Designing a nanobody against a DUF2267 protein

The target is a DUF2267 domain-containing protein from Nostocales, possibly just one domain of it: MEYEQFLDAASQLPFIPDRETADAAVKAVLGILASKLDEEQAHQLTDNLPEPLNYQRLHSHQARKLPISADEYIAVICEQFKLDDIQASELIQETLRVTKEAVKDKIQELTSRLPADWSALIEAA

The starting nanobody, numbered sequentially like the target: EVQLVESGGGVVQPGGSLRLSCVASRITYYLFGMAWYRQTPGNQRDWLATINILGGTDYADSVKGRFTVSRDNAKNTVYLQMNSLRPEDTALYYCRDEMSDYWGQGTLVTVSS

Predicted starting complex, target first:
Amino acid sequence: MEYEQFLDAASQLPFIPDRETADAAVKAVLGILASKLDEEQAHQLTDNLPEPLNYQRLHSHQARKLPISADEYIAVICEQFKLDDIQASELIQETLRVTKEAVKDKIQELTSRLPADWSALIEAA
Amino acid sequence: EVQLVESGGGVVQPGGSLRLSCVASRITYYLFGMAWYRQTPGNQRDWLATINILGGTDYADSVKGRFTVSRDNAKNTVYLQMNSLRPEDTALYYCRDEMSDYWGQGTLVTVSS
């Protein structure tokens, strides 16, 4: 799985105006997800992702695990990229779809200890 | 590409205060966190503080209680409030977006009597 596939997927969305924004958006979606995960889960996610989507970049070892809900996740993306709830949800879903292709069968183990709202969000993608 | 510009450095007496600013241009990111580092000549950059997406903060022991990191998302700006400054706080101060490998040129803080 190449990083360009993540950028291509985000760039197809009509509200993502350029490649620079797509890059920022992919990193935001996955960085917040990785920060929700514990260290083991974050490695399971990032070990199957292409550069620059590595553990150090996506899961800061100096920051605490984020206590963020799925609704707050959507809200943060809305604020950061000036999107409405539908647009932010589409961006998250599209990025997670490509992520699930990269991690394949490991997605179930990755989500196994997440709260129901997060598991539902990831499974729907 | 994210561009970060630090400002607010200067010369201050021991016990004084300074407020540093870091403005992010081109794309506003509240991705993973914004962090402050400092560097003295001949040494590696030392991590000082991080502020995450929910406003949660973490600090190096050397500055805990004296420095406060904060952010203003409307202005794409992160601040470092430095109180009770000591001569050993003299350094070039950098901000960093944890999602990029980009560093600015920094802003110099000199603490001397």

The structures and binding effects here, however plausible, are computed predictions, not measurements.

The first trial mutates the binder's G to L at position 33 in CDR1 and G to I at position 56 in CDR2. The predicted effect is a large improvement in binding. Neither glycine makes steady contact, but in a shifted pose I56 packs against target P67 and L33 grazes target S60. Binder Y30 also gains a backbone hydrogen bond with target Q80, though some packing is lost elsewhere. Added nonpolar surface plausibly helps, and this design becomes the parent.

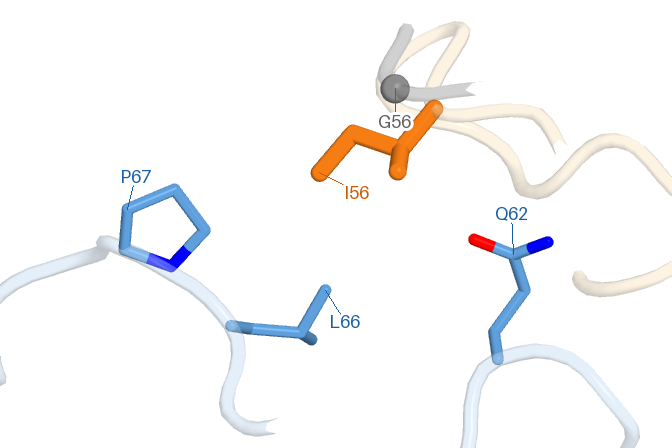
G to I at position 56 near target Q62, L66 and P67, with the old side chain gray, the new one orange and target residues blue. The close-ups each come from a single predicted structure, whose polar contacts are dashed; only those that persist from model to model count as bonds in the text.

With Y to I at position 30 and S to G at position 100 in CDR3, the binder should bind far less avidly than the parent. Y30 lies against target E79, Q80 and K82, while S100 only skims target K27 and R57. The variant has no reliable pose, so the contacts cannot explain the drop.

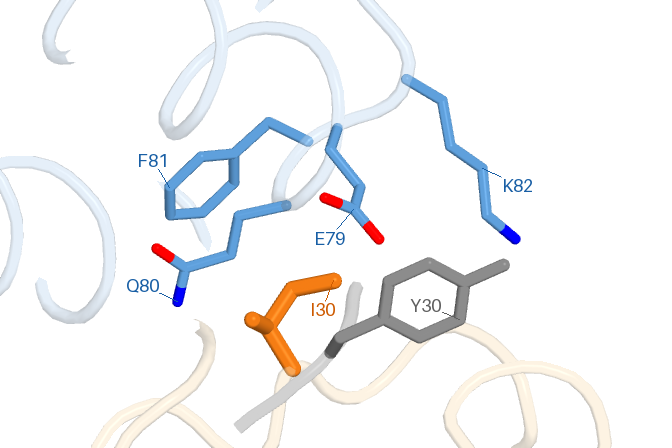
Y to I at position 30, overlaid on the parent's pose, with target E79, Q80 and K82.

Next come Y to T at position 29 and T to S at position 50, and predicted affinity falls sharply. No convincing complex forms. Y29 covers target T21, A24 and F81, whereas T50 hardly reaches target Q62, so the missing ring is the likelier cause.

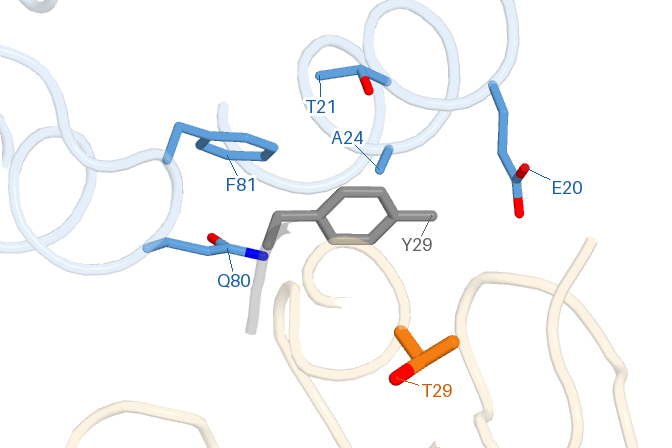
Y to T at position 29, overlaid on the parent's pose, with target T21, A24 and F81.

Swap in Y to I at position 30 with D to E at position 58, and the expected result is a much weaker binder. D58 sits lightly against target H61, Q62 and R64, and glutamate keeps its charge but adds length. The pose is again uncertain, and neither mutation can be singled out.

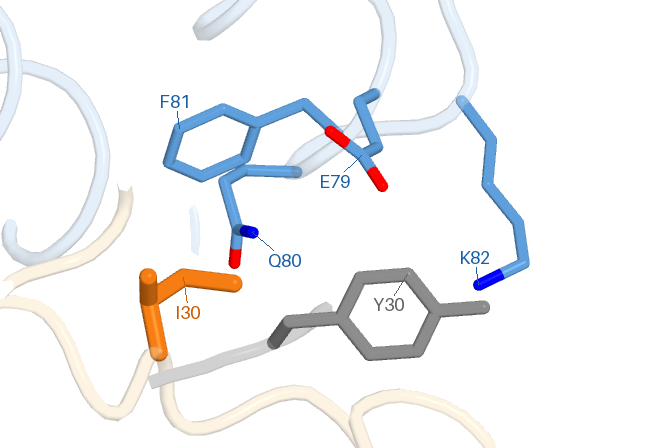
Y to I at position 30, with target E79, Q80 and K82.

In CDR3, M to F at position 99 and S to G at position 100 improve predicted binding. M99 packs only on target K27, but F99 extends to target A28, G31 and L58 and keeps the backbone hydrogen bond to R57. G100 adds its own bond to that arginine. A flat ring probably suits the shallow surface left by alanine and glycine on a helix. Both mutations carry forward into the new parent.

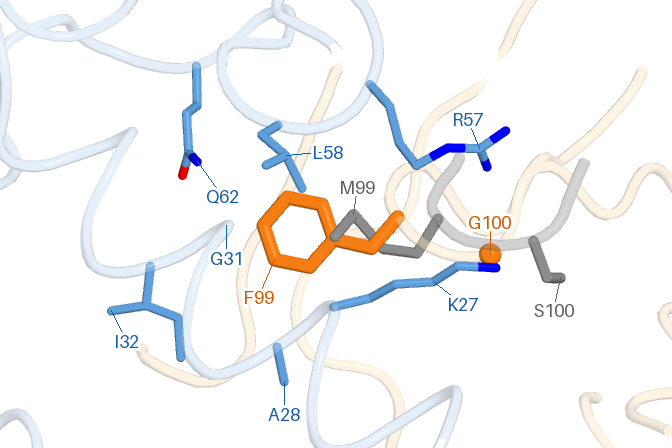
M to F at position 99 and S to G at position 100, with target K27, A28, G31, R57 and L58.

A binder with Y to F at position 30 and F to M at position 32 should hold the target far less tightly than the parent. One mutation removes a hydroxyl, and the other replaces a ring resting on target I32 and V76 with a flexible chain. Without a trustworthy pose, the cause stays open.

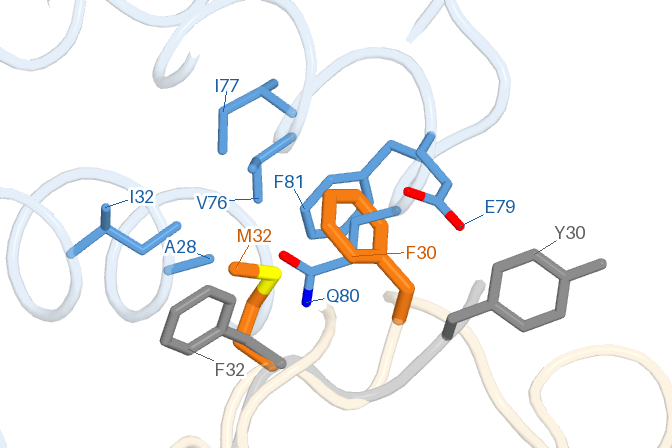
Y to F at position 30 and F to M at position 32, overlaid on the parent's pose, with target I32, V76, E79 and Q80.

For I to L at position 53 with F to L at position 99, computed affinity is well down. L53 trades target E79 and Q80 for V76. L99 keeps its backbone bond but packs only on target G31, and binder Y30 loses its backbone pairing with target Q80. Both replacements are hydrophobic, which suggests shape matters too.

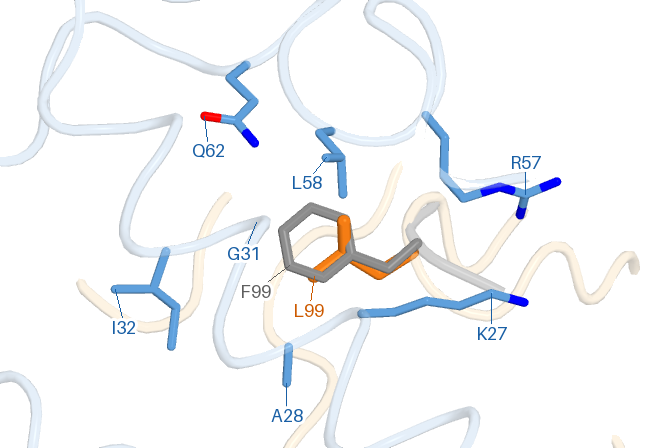
F to L at position 99, with target K27, A28, G31 and L58.

Put in L to F at position 33 and L to T at position 54, and the binder ends up much weaker in the prediction. L33 packs on target Q62 and L54 on target V76, but their replacements make only glancing contacts. The pose moves, and binder F99 loses target L58. The ring may be too bulky, or threonine too small and polar.

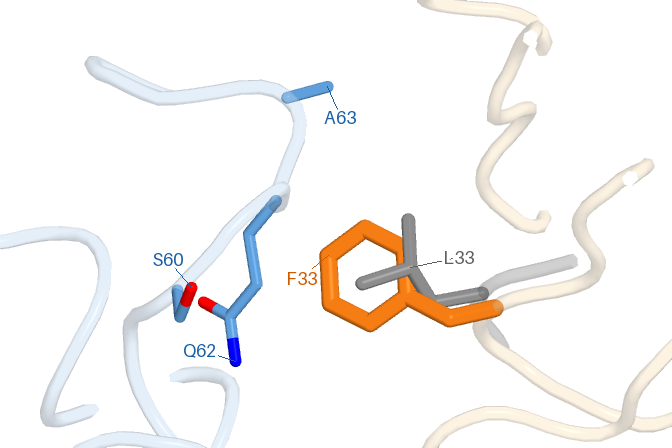
L to F at position 33, with target S60, Q62 and A63.

What L to T at position 54 and G to R at position 100 do to predicted binding is greatly reduce it. No dependable pose emerges. Arginine would bring positive charge near target K27 and R57, but T54 is shared with the previous trial and could be responsible instead.

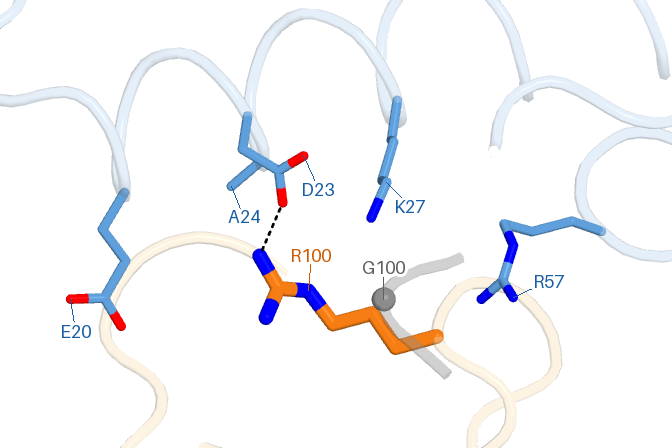
G to R at position 100, with target K27 and R57.

With L to F at position 31 and F to L at position 32, the binder is expected to bind far less avidly. L31 only brushes target Q80, and F31 finds no steady partner. L32 leaves target I32 and V76 for A28 and Q80, while binder W47 loses target H61 and G100 loses its hydrogen bond. The ring seems more useful at position 32.

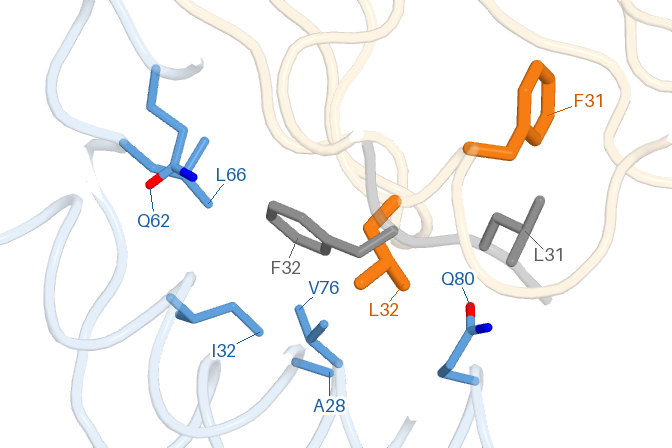
L to F at position 31 and F to L at position 32, with target A28, I32, V76 and Q80.

Pairing Y to I at position 30 with L to P at position 31 sends predicted affinity up. I30 gives up some packing but keeps target E79 and the backbone hydrogen bonds with Q80. P31 hardly touches the target, yet binder F32 gains target L66 and binder D101 settles against target R57. I30 appeared earlier in two poor variants, so context evidently matters, and proline may stiffen the loop in a shape that suits it. This is the new parent.

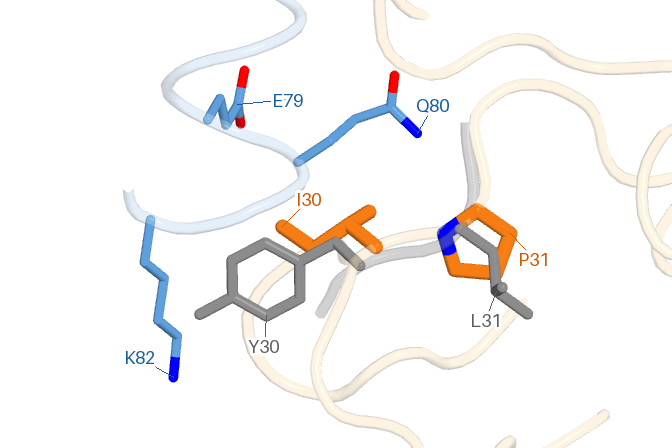
Y to I at position 30 and L to P at position 31, with target E79, Q80 and K82.

Swap in F to Y at position 32 and F to V at position 99, and the modelled binder is much weaker. Y32 keeps the packing on target I32, L66 and V76, but V99 retains only target K27 and loses the backbone bond to R57. That points to valine, although a hydroxyl in a nonpolar patch may also be costly.

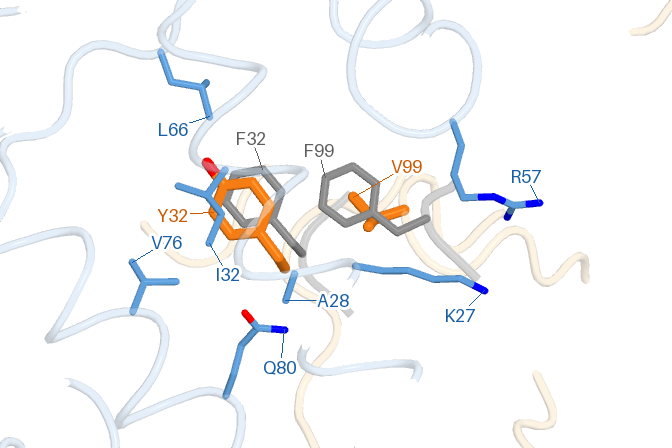
F to Y at position 32 and F to V at position 99, with target K27, A28, I32, L66 and V76.

The predicted effect of Y to P at position 29 and E to F at position 98 is to reduce binding. P29 holds target F81 but loses A24. F98 packs on target H61, where E98 made only light contact. Binder R26 gains a salt bridge with target E20, but binder D101 loses its bridge with target R57, and the gains apparently fall short.

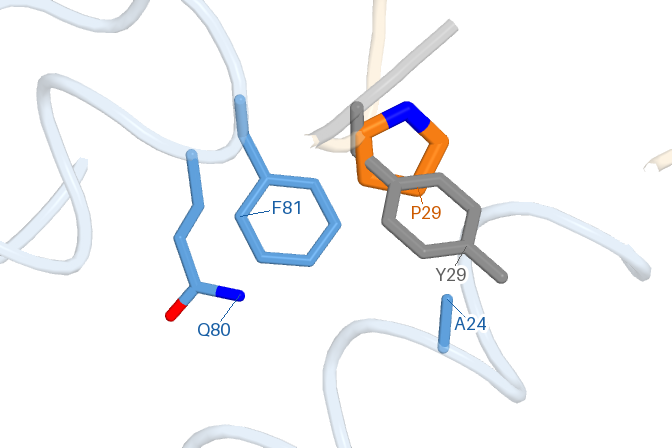
Y to P at position 29, with target A24, Q80 and F81.

The binder with N to M at position 52 and D to L at position 101 should bind far less well than the parent. M52 packs on target L66, which N52 only grazed, but L101 cannot form the salt bridge with target R57. The pose shifts, pulling binder I56 off target P67 and W47 off target H61. The lost charge pair is a plausible cause.

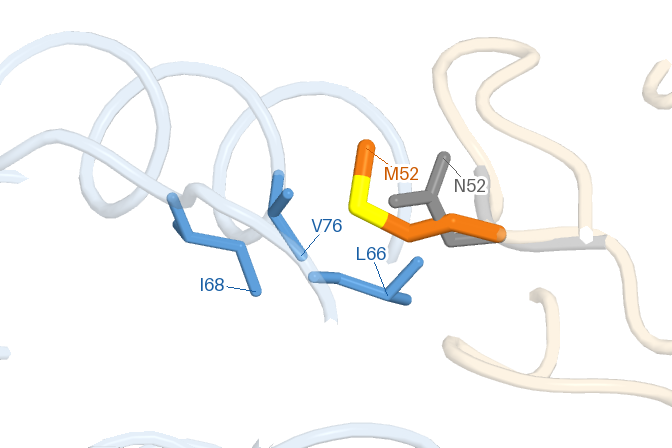
N to M at position 52, with the parent overlaid on the new pose, near target L66, I68 and V76.

With I to Q at position 30 and I to R at position 53, predicted affinity drops steeply. Q30 keeps the backbone bonds with target Q80 but no longer packs on E79. R53 forms a salt bridge with target E79 in place of packing on it and V76. An exposed charge pair probably cannot repay that lost burial.

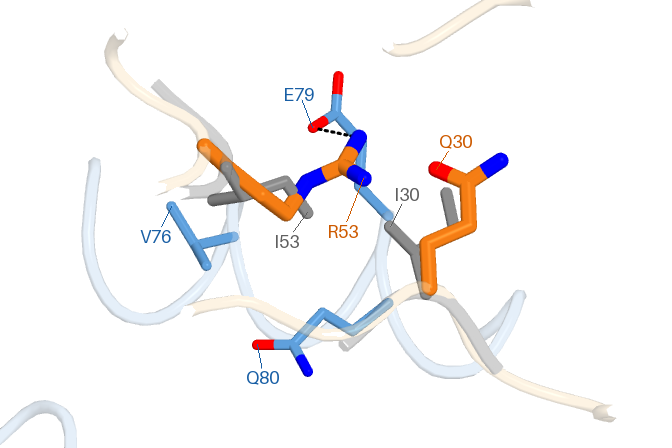
I to Q at position 30 and I to R at position 53, with target V76, E79 and Q80.

Introduce Y to R at position 29 and F to I at position 99, and the expected result is a far weaker binder. This removes the rings covering target A24 and F81 on one side and K27, A28, G31 and L58 on the other. No credible pose remains to separate the two effects.

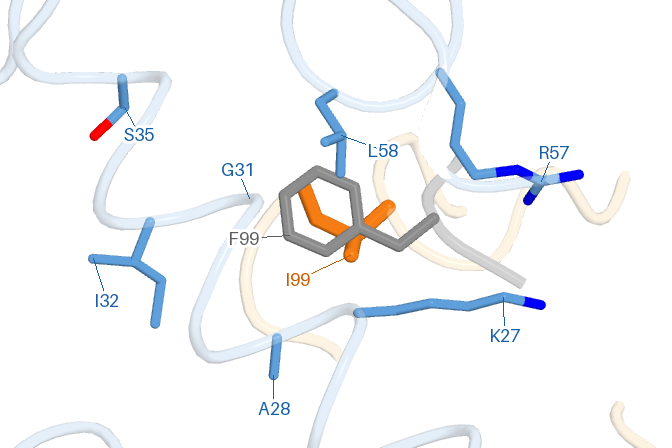
F to I at position 99, with target K27, A28, G31 and L58.

The best design is the one that introduced P31. It carries I30, P31, L33, I56, F99 and G100, has a confidently modelled interface, and is predicted to bind far better than the start: EVQLVESGGGVVQPGGSLRLSCVASRITYIPFLMAWYRQTPGNQRDWLATINILGITDYADSVKGRFTVSRDNAKNTVYLQMNSLRPEDTALYYCRDEFGDYWGQGTLVTVSS

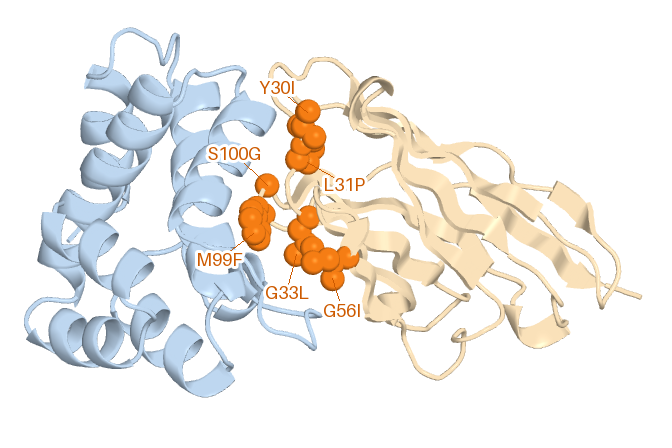
The final complex, with the target pale blue, the binder pale orange and side chains that differ from the start as orange spheres.

Since every trial changes two residues, the lessons for single positions are inferences. The predictions favor aromatic rings at three binder positions: F99 over target K27, A28, G31 and L58, F32 on target I32, L66 and V76, and Y29 on target A24 and F81. Around them they favor aliphatic side chains, with L33 on target Q62, I53 on target V76 and E79, and I56 on target P67. I30 is favored alongside P31.

The favored design also keeps its polar anchors: backbone hydrogen bonds from binder position 30 to target Q80 and from position 99 to target R57, the D101 salt bridge with that arginine, and bonds from binder T57 and D58 to the target's A63–R64 loop. The predictions argue against replacing the three rings, putting threonine at position 54, removing the acid at position 101, or trading close nonpolar packing for a surface salt bridge.